The target is a DUF2147 domain-containing protein from Alphaproteobacteria.

Target sequence: MASILPLILAMAAADTAGQAHAGLTPFGRWQTPDRGGIVELYACGAALCGKIVGGANPVERDTKNKNPDLRNRLLMGLVFMTGFRGGPRAWSGGKIYRPADGGTYSGTIRLVGENRLTLTGCIVWPLCRTQNWQRIIPPRQ

Starting minibinder: MSSFFFYYSRGSAESRRKVISFLRRVLRESDSPFLREAAARALEREDEEDFHDAAVRLIKEGMEREEEERRRRQQ

Folding the sequences together gives this model.
């Protein structure tokens, strides 16, 4: 009996492009690799924006910001992603502020399936960093 | 074990080669002494585990210095 499980795993890894064209949405809450960070993606006018809605330290402040006047602001609730335009599978032209290094990056988002996306931030191509985000499915209400 | 930069620090070998090629081009062709210096310093670290992160940081610092110098010349 050939196991269907390896094919399902391979299809999930290899079939992300197929799911990207099936009416997927970027909106909702996403787990990021940055210290358990949770980001909410939402519509902001004609663009896609992102704000921090969770993390390991909910009272963490923006201590690495280049502007000293902003260093005491909380990261919780910070809108750090703006200006992403396009869709339905990829958004470009975005701006990303990264609290971990105080840097600003140009950004793109690509849906990889219903529950995964990539966020790519660049200072100038090819100097880019890419993260994989996993959708958080809210509890049933 | 997963890292916060799961695909980032190891990057693809292709990504590493693209970064090296870009830095060498900056060193050869940039009119900015700040960017050329940043590229040279980043290339000194091309064999290190943190090469990509160092390249991003050094080039970003060079760009900031160039922008500051441009502002001074316009005053």
């Amino acid at each position: 009996m050939a196991s269907i499980l390896p094919l399902i795993l391979a299809m999930a890894a290899a079939d992300t492009a197929g799911q990207a064209h099936a009416g997927l949405t970027p909106f909702g809450r996403w787990q990021t690799p940055d210290r358990g960070g949770i980001v909410e993606l939402y519509a902001c006018g004609a663009a896609l924006c992102g704000k921090i809605v969770g993390g390991a330290n909910p009272v963490e402040r923006d201590t690495k910001n280049k502007n000293p006047d902003l260093r005491n602001r909380l990261l919780m609730g910070l809108v750090f992603m703006t200006g992403f335009r396009g869709g339905p599978r990829a958004w470009s032209g975005g701006k990303i502020y990264r609290p971990a290094d105080g840097g600003t990056y140009s950004g793109t988002i690509r849906l990889v399936g219903e529950n995964r996306l990539t966020l790519t931030g660049c200072i100038v191509w090819p100097l880019c960093r890419t993260q994989n985000w996993q959708r958080i499915i809210p509890p049933r209400q | 074990m997963s890292s916060f930069f799961f695909y980032y620090s190891r990057g693809s070998a292709e990504s590493r080669r693209k970064v090296i090629s870009f830095l060498r081009r900056v060193l050869r062709e940039s009119d900015s002494p700040f960017l050329r210096e940043a590229a040279a310093r980043a290339l000194e670290r091309e064999d290190e585990e943190d090469f990509h992160d160092a390249a991003v940081r050094l080039i970003k610092e060079g760009m900031e210095r160039e922008e500051e110098e441009r502002r001074r010349r316009q005053q």

Both the structures and the changes in binding come from a computational model, and none is measured.

## Round 1: Asp53

The swap is Asp53 to Asn, in the binder's helix 3, where the aspartate forms a salt bridge with the target's Arg129. Binding-wise, the variant is predicted to be essentially unchanged, so the parent sequence stays. The neutral amide only grazes Arg129, and the binder's His52 loses its packing against the target's Cys128. This salt bridge seems dispensable here.

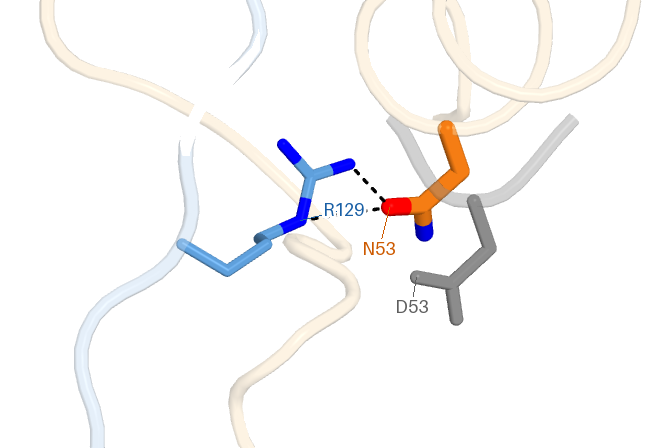
Asp53 to Asn beside Arg129, with the old side chain in gray, the new one in orange and the target's residues in blue. In every panel, a dashed line is a polar contact in that particular model; the text goes by what most predictions agree on, which may be fewer bonds.

## Round 2: Phe4 and Phe22

The swaps are Phe4 to His and Phe22 to Leu. Phe4, in the binder's N-terminal loop, has no stable partner, while Phe22, in helix 1, rests against the target's Val124, Pro126 and Leu127. Applied together, they are predicted to be detrimental to binding and are dropped. The model cannot place the variant reliably. Leucine may cover that hydrophobic patch less fully than a ring, though His4 could also contribute.

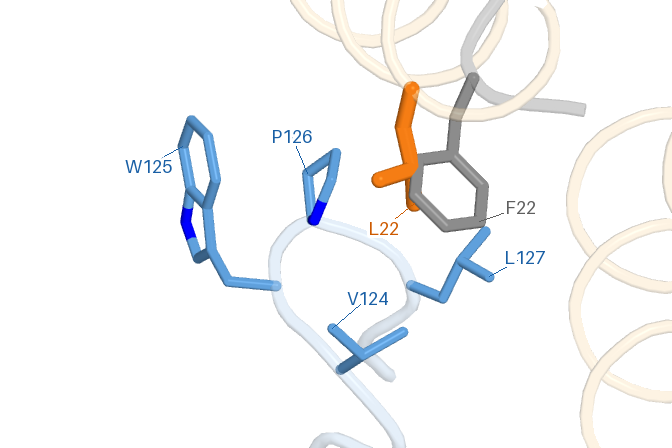
Phe22 to Leu near the target's Val124, Trp125, Pro126 and Leu127.

## Round 3: Phe4, Ile59 and Lys60

This round combines Phe4 to Tyr, Ile59 to Thr and Lys60 to Ile. Phe4 lacks a regular partner, but in helix 3, Ile59 lies against the target's Ile123 and Leu127, and Lys60 against Ile123. In terms of predicted binding, the set is a step backward from the parent sequence, which stays. No dependable binding position emerges. A smaller, polar threonine could weaken the hydrophobic contact, but its effect is not isolated.

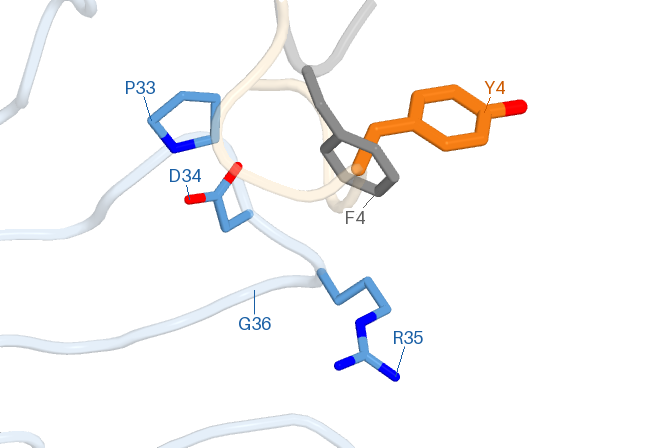
Phe4 to Tyr, overlaid on the parent's pose near the target's Pro33, Asp34, Arg35 and Gly36.

## Round 4: Phe4, Phe22 and Asp53

The swaps are Phe4 to Asp, Phe22 to Ile and Asp53 to Gln. Phe4 has no lasting contact, Phe22 covers the target's Val124, Pro126 and Leu127, and Asp53 pairs with its Arg129. With these swaps, predicted affinity falls sharply, and none is kept. The variant's placement is uncertain. Since losing the charge at 53 is tolerated in round 1, suspicion leans toward the lost Phe22 ring or the new charge at 4.

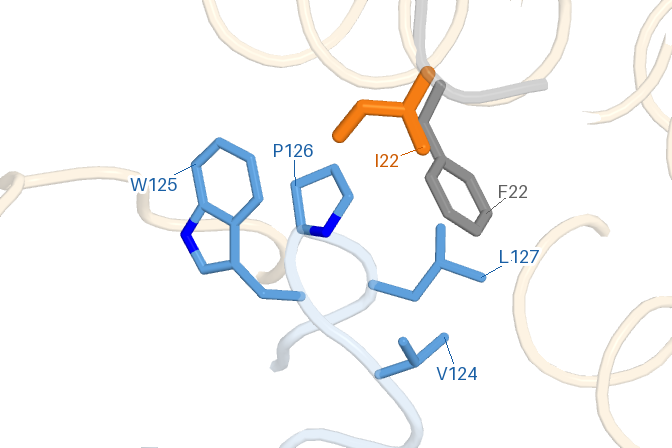
Phe22 to Ile, overlaid on the parent's pose by the target's Val124, Trp125, Pro126 and Leu127.

## Round 5: Val19

Val19 to Tyr changes a helix 1 residue that sits against the target's Leu127. Binding-wise, the variant is predicted to be impaired, and valine stays. The model finds no convincing arrangement for the complex, perhaps because tyrosine is too bulky for this spot.

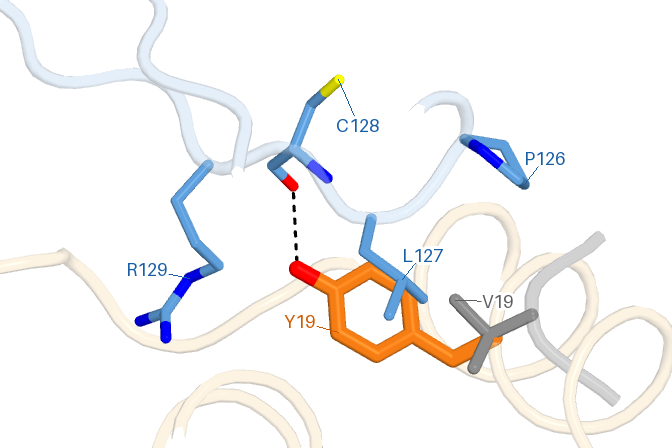
Val19 to Tyr near the target's Pro126, Leu127, Cys128 and Arg129.

## Round 6: Phe4 and Ala55

Phe4 to Ala comes with Ala55 to Gly. Phe4 has no consistent partner, and Ala55, in helix 3, just brushes the target's Leu127. Applied to this binder, the pair is predicted to harm binding and is discarded. The docking is unreliable, and the old contacts explain little, although glycine may loosen the helix.

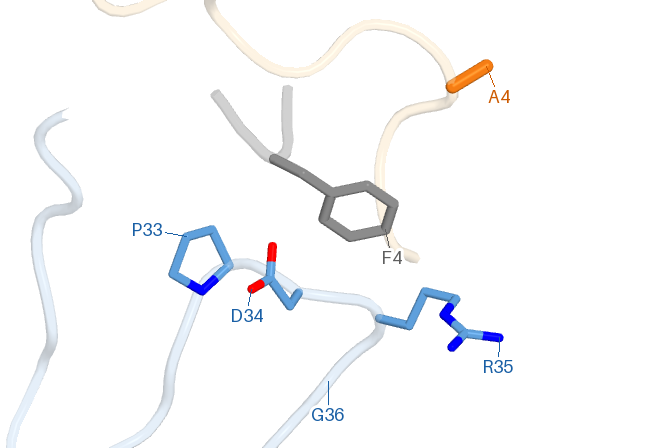
Phe4 to Ala, overlaid on the parent's pose near the target's Pro33, Asp34, Arg35 and Gly36.

## Round 7: Ser3, Ser9 and Val56

The swaps are Ser3 to Asp, Ser9 to Gln and Val56 to Trp. In the loop, Ser3 skims the target's Pro33 and Ser9 has no fixed partner, while Val56, in helix 3, meets the target's Ile123 and Leu127. In terms of predicted binding, the set is an improvement and becomes the parent sequence.

Trp56 keeps valine's partners and also reaches the target's Tyr105, Cys128 and Arg129. The binder shifts, bringing its Phe6 against the target's Gln131. Asp3 only grazes the target's Asp34 and Ala100, and Gln9 stays unengaged. The broad indole ring is thus the likeliest source of the gain, though it is not tested alone.

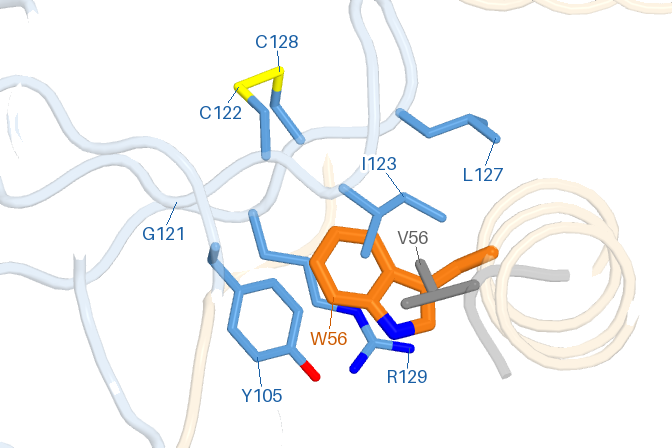
Val56 to Trp among the target's Tyr105, Ile123, Leu127, Cys128 and Arg129.

## Round 8: Met63 and Glu64

Met63 to Leu and Glu64 to Tyr both lie in helix 3. Met63 lightly touches the target's Ile123 and Val124, and Glu64 forms a salt bridge with its Lys66. With this pair, predicted affinity falls, so the parent sequence stays. Leu63 brushes only Ile123, and Tyr64 lies against Lys66 without a charge to pair with it. These losses may outweigh a new contact between the binder's His52 and the target's Leu127.

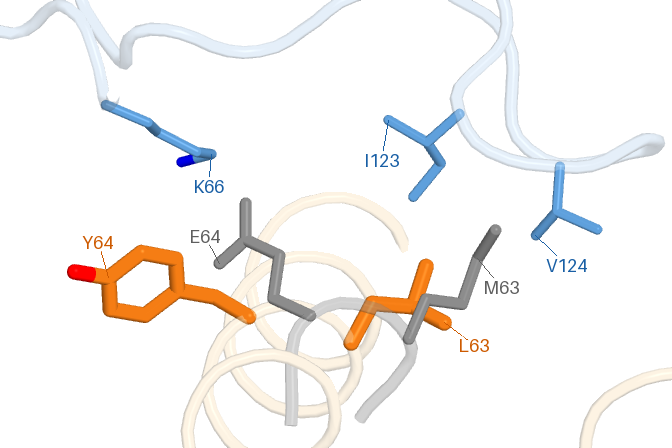
Glu64 to Tyr and Met63 to Leu near the target's Lys66, Ile123 and Val124.

## Round 9: Phe4

The swap is Phe4 to Gly. By now Phe4 leans on the target's Gln131 and Trp133, and its backbone hydrogen-bonds to the target's Arg98. Binding-wise, the variant is predicted to be about the same and is not adopted. Gly4 merely skims the target's Arg116, Gln131 and Asn132, and the binder's Phe6 loses its packing with Gln131. The loop's hold appears to contribute little at this stage.

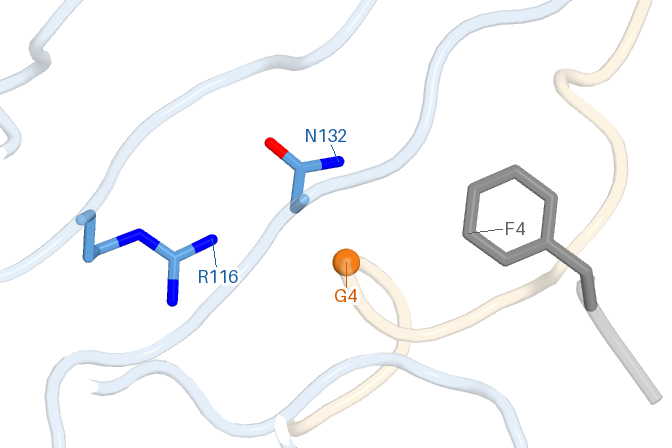
Phe4 to Gly near the target's Arg116 and Asn132, with the old binder overlaid on the new pose.

## Round 10: Tyr7, Ala55 and Lys60

The swaps are Tyr7 to Phe, Ala55 to Leu and Lys60 to Asn. Tyr7 shares a backbone hydrogen bond with the target's Thr130, and Ala55 grazes its Leu127. Lys60 lies on the target's Ile123 and pairs with Asp101, close to the like-charged Lys66. Applied together, the swaps are predicted to be highly detrimental and are dropped. No trustworthy pose results. Losing the lysine's salt bridge or crowding position 55 could each be responsible.

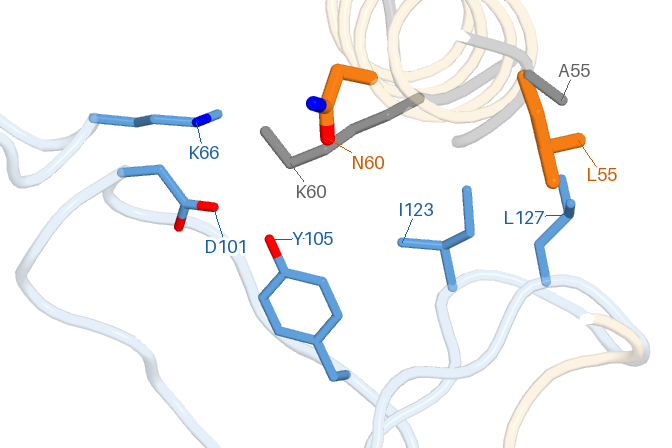
Lys60 to Asn and Ala55 to Leu, overlaid on the parent's pose by the target's Lys66, Asp101, Tyr105, Ile123 and Leu127.

## Round 11: Phe6 and Tyr7

Phe6 to Leu and Tyr7 to Ser alter the loop, where Phe6 rests on the target's Arg129 and Gln131 and Tyr7 bonds backbone to backbone with its Thr130. In terms of predicted binding, the pair improves on the parent sequence and is carried forward. Leu6 settles against the target's Gly121 and makes a backbone hydrogen bond to Arg129, while Ser7 hydrogen-bonds to the target's Asp34. Smaller side chains may let the loop lie closer.

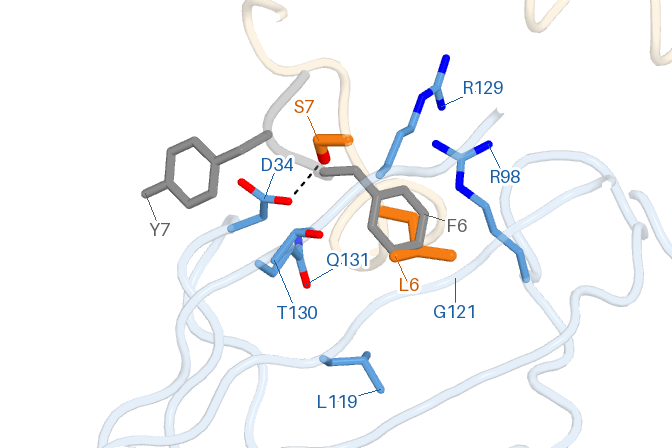
Phe6 to Leu and Tyr7 to Ser near the target's Asp34, Gly121, Arg129, Thr130 and Gln131.

## Round 12: Gln9, Phe22 and Ala55

This round combines Gln9 to Glu, Phe22 to Ile and Ala55 to Leu. Gln9 skims the target's Thr130 and Gln131, Phe22 covers its Val124, Pro126 and Leu127, and Ala55 brushes Leu127. With these swaps, predicted affinity falls steeply, and the parent sequence stays. The complex cannot be modelled with confidence. Ile22 and Leu55 each appear in an earlier large loss, so either is a plausible cause.

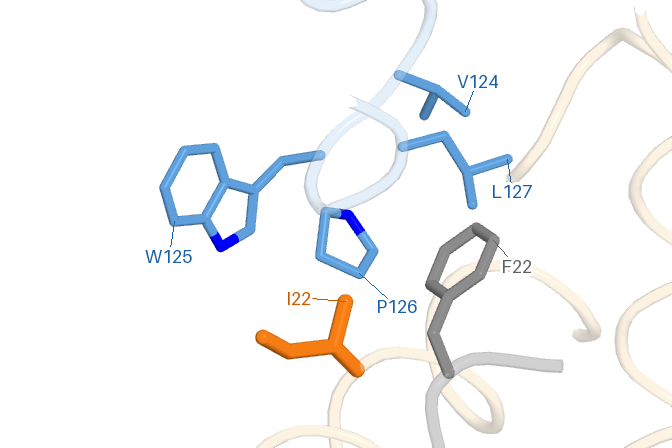
Phe22 to Ile near the target's Val124, Trp125, Pro126 and Leu127.

## Round 13: Arg57

Arg57 to Glu reverses the charge of a helix 3 residue with no persistent target contact. Binding-wise, the variant is predicted to be improved and becomes the parent sequence. Glu57 forms a salt bridge with the target's Arg129, which probably prefers an acidic neighbour to another arginine. The binder's Met1 also gains contact with the target's Gly54, and Phe4 with Thr32 and Val39, while the binder's Glu64 loses its bridge to Lys66.

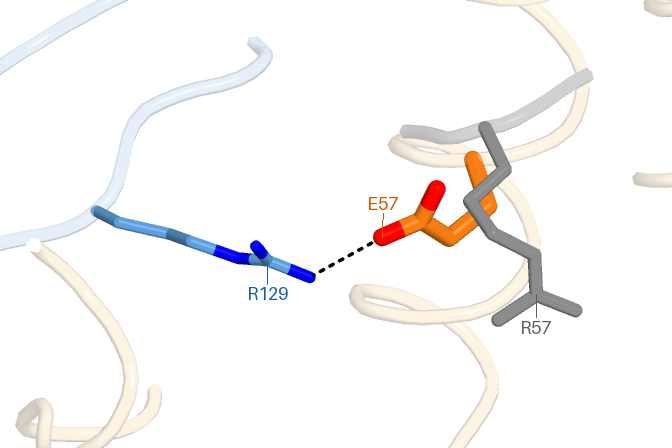
Arg57 to Glu beside the target's Arg129.

## Round 14: Asp3, Ala55 and Lys60

The swaps are Asp3 to Ser, Ala55 to Ile and Lys60 to Phe. Asp3 now pairs with the target's Arg35, Ala55 grazes its Leu127, and Lys60 pairs with Asp101 while lying on Ile123. Applied to this binder, the set is predicted to be very damaging and is discarded. The model settles on no credible pose. Removing the salt bridges and adding bulk at 55 are both possible explanations.

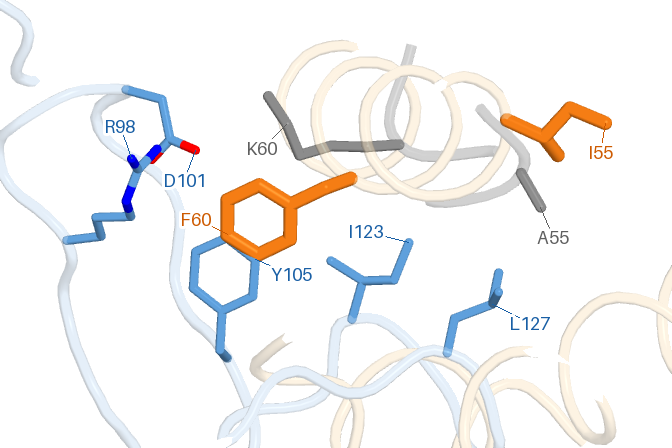
Lys60 to Phe and Ala55 to Ile, overlaid on the parent's pose by the target's Arg98, Asp101, Tyr105, Ile123 and Leu127.

## Round 15: Asp3, Val19 and Glu57

The swaps are Asp3 to Glu, Val19 to Thr and Glu57 to Gln. Asp3 and Glu57 form salt bridges with the target's Arg35 and Arg129, respectively, and Val19 sits on its Leu127. In terms of predicted binding, this is a step backward, and the parent sequence stays. Each new residue makes only glancing contact: Glu3 with Asp34 and Arg35, Thr19 with Pro126 and Leu127, and Gln57 with Arg129. A new backbone hydrogen bond from the binder's Met1 to the target's Glu60 apparently does not compensate.

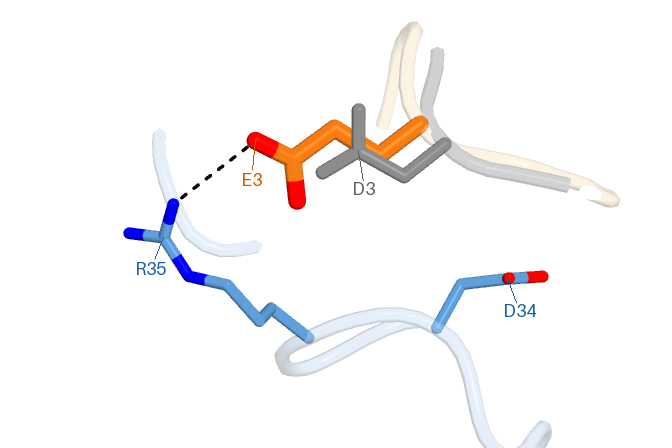
Asp3 to Glu near the target's Asp34 and Arg35.

## Round 16: Phe5, Leu6 and Glu57

Phe5 to Leu comes with Leu6 to Asp and Glu57 to Gln. Phe5 lies against the target's Leu119, Gly121, Arg129 and Gln131, with a backbone hydrogen bond to Asp34. Leu6 now only skims Asp34 and Gln131, and Glu57 pairs with Arg129. With these swaps, predicted affinity holds roughly steady, and none is adopted.

Leu5 retains Gly121, Gln131 and the Asp34 bond, and adds a backbone bond to Arg129. Asp6 bonds to Asp34 through its backbone and forms a salt bridge with the target's Arg98. These gains may offset the bridge lost by Gln57, which just brushes Arg129.

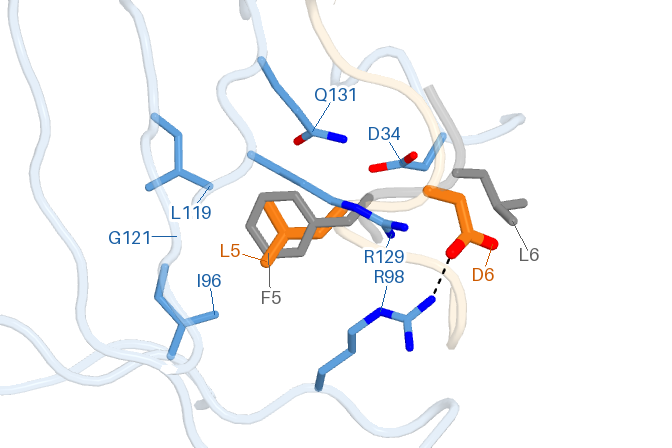
Phe5 to Leu and Leu6 to Asp near the target's Asp34, Arg98, Leu119, Gly121, Arg129 and Gln131.

## Round 17: Phe5 and Glu64

The swaps are Phe5 to Tyr and Glu64 to Pro. Phe5 bonds to the target's Asp34 and nestles among Leu119, Gly121, Arg129 and Gln131, while Glu64 grazes the target's Lys66. Binding-wise, the variant is predicted to be severely impaired and is dropped. Its position on the target is unresolved. Proline may disrupt helix 3, or the added hydroxyl may not fit at position 5.

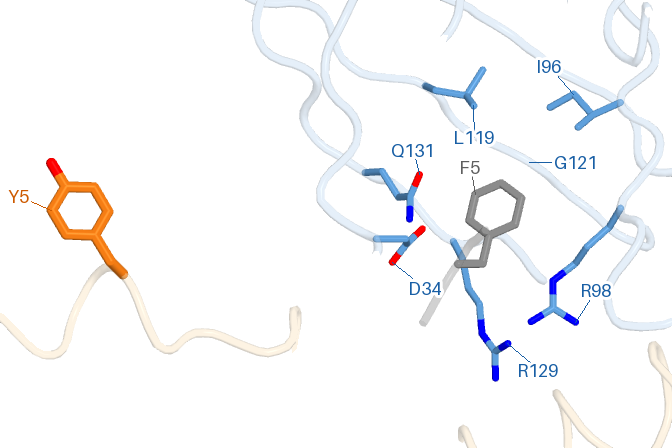
Phe5 to Tyr, overlaid on the parent's pose near the target's Asp34, Leu119, Gly121, Arg129 and Gln131.

## Round 18: His52

His52 to Tyr changes a helix 3 residue that rests on the target's Cys128 and hydrogen-bonds to its backbone. Applied to this binder, the swap is predicted to be detrimental, and histidine stays. Tyr52 lies against the target's Leu127 instead, and the binder shifts. Its Phe4 gains contact with Gln131 and its Glu64 pairs with Lys66 again, but its Met1 leaves the target's Gly54, Gly55 and Leu75. The histidine's hydrogen bond probably helps hold the binder in register.

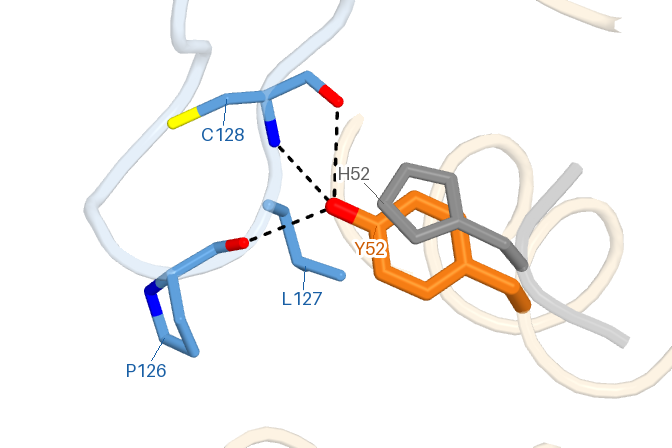
His52 to Tyr near the target's Pro126, Leu127 and Cys128.

## Round 19: Met1, Phe5 and Tyr8

The loop swaps are Met1 to Pro, Phe5 to Leu and Tyr8 to Pro. Met1 touches the target's Ile52, Gly54, Gly55, Pro58, Leu75 and Met76. Phe5 bonds to Asp34 and sits among Leu119, Gly121, Arg129 and Gln131, and Tyr8 leans on Arg129. In terms of predicted binding, the set is an improvement and is kept.

Leu5 moves onto the target's Phe80, Ile96 and Arg98, with a backbone hydrogen bond to Arg98. The binder's Leu6 gains Tyr105, Gly121 and a backbone bond to Arg129, while its Phe4 leaves Val39 and its Ser7 loses Pro33 and a backbone bond to Asp34. Pro1 only grazes the target's Glu60, and Pro8 its Arg98 and Arg129. Leu5 sits differently in round 16, so the prolines may help steer the loop into this hydrophobic site, but no swap is isolated.

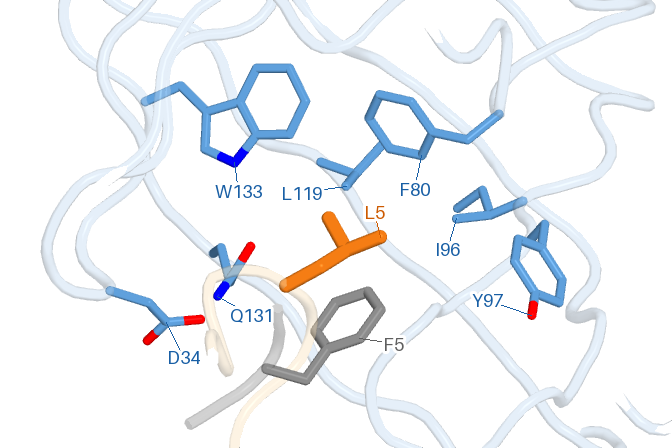
Phe5 to Leu near the target's Asp34, Phe80, Ile96, Tyr97, Leu119, Gln131 and Trp133.

## The resulting design

The best design overall comes from round 19 and carries Pro1, Asp3, Leu5, Leu6, Ser7, Pro8, Gln9, Trp56 and Glu57. Its interface is modelled with confidence, and it is predicted to bind far better than the starting binder.

Final sequence: PSDFLLSPQRGSAESRRKVISFLRRVLRESDSPFLREAAARALEREDEEDFHDAAWELIKEGMEREEEERRRRQQ

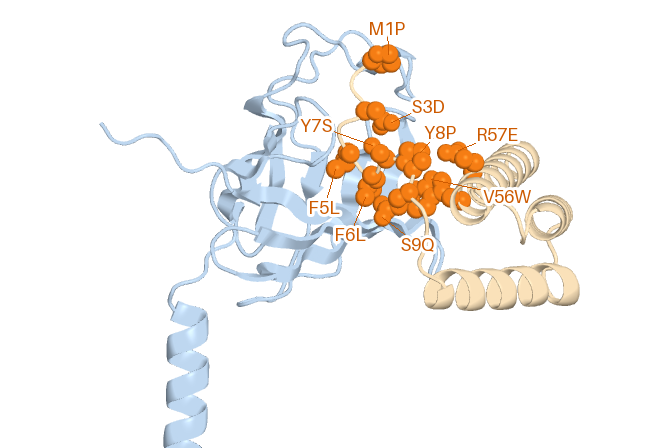
The final complex, with the target in pale blue, the binder in pale orange and the side chains that differ from the start as orange spheres.

## What the target wants

The predictions favor hydrophobic cover for the target's stretch from Ile123 to Cys128. The binder supplies this with a broad ring at Trp56, an aromatic Phe22, a compact Val19 and Ile59, while His52 hydrogen-bonds to the Cys128 backbone. Around this core they favor complementary charges: binder Glu57 and Asp53 against Arg129, Lys60 against Asp101, Glu64 against Lys66 and Asp3 against Arg98. Of these, only Glu57 shows a predicted gain on its own.

In the binder's loop, the predictions favor Phe4, Leu5 and Leu6 lying across the target's Ile52, Phe80, Ile96 and Tyr105, secured by backbone hydrogen bonds and by Ser7 bonding to Asp34.

They disfavor tyrosine at binder position 19 or 52, and arginine rather than glutamate at 57. Every variant that replaces Phe22, Ala55, Lys60 or Glu64 also fares worse, though always alongside other swaps, so the case for keeping those residues is less certain.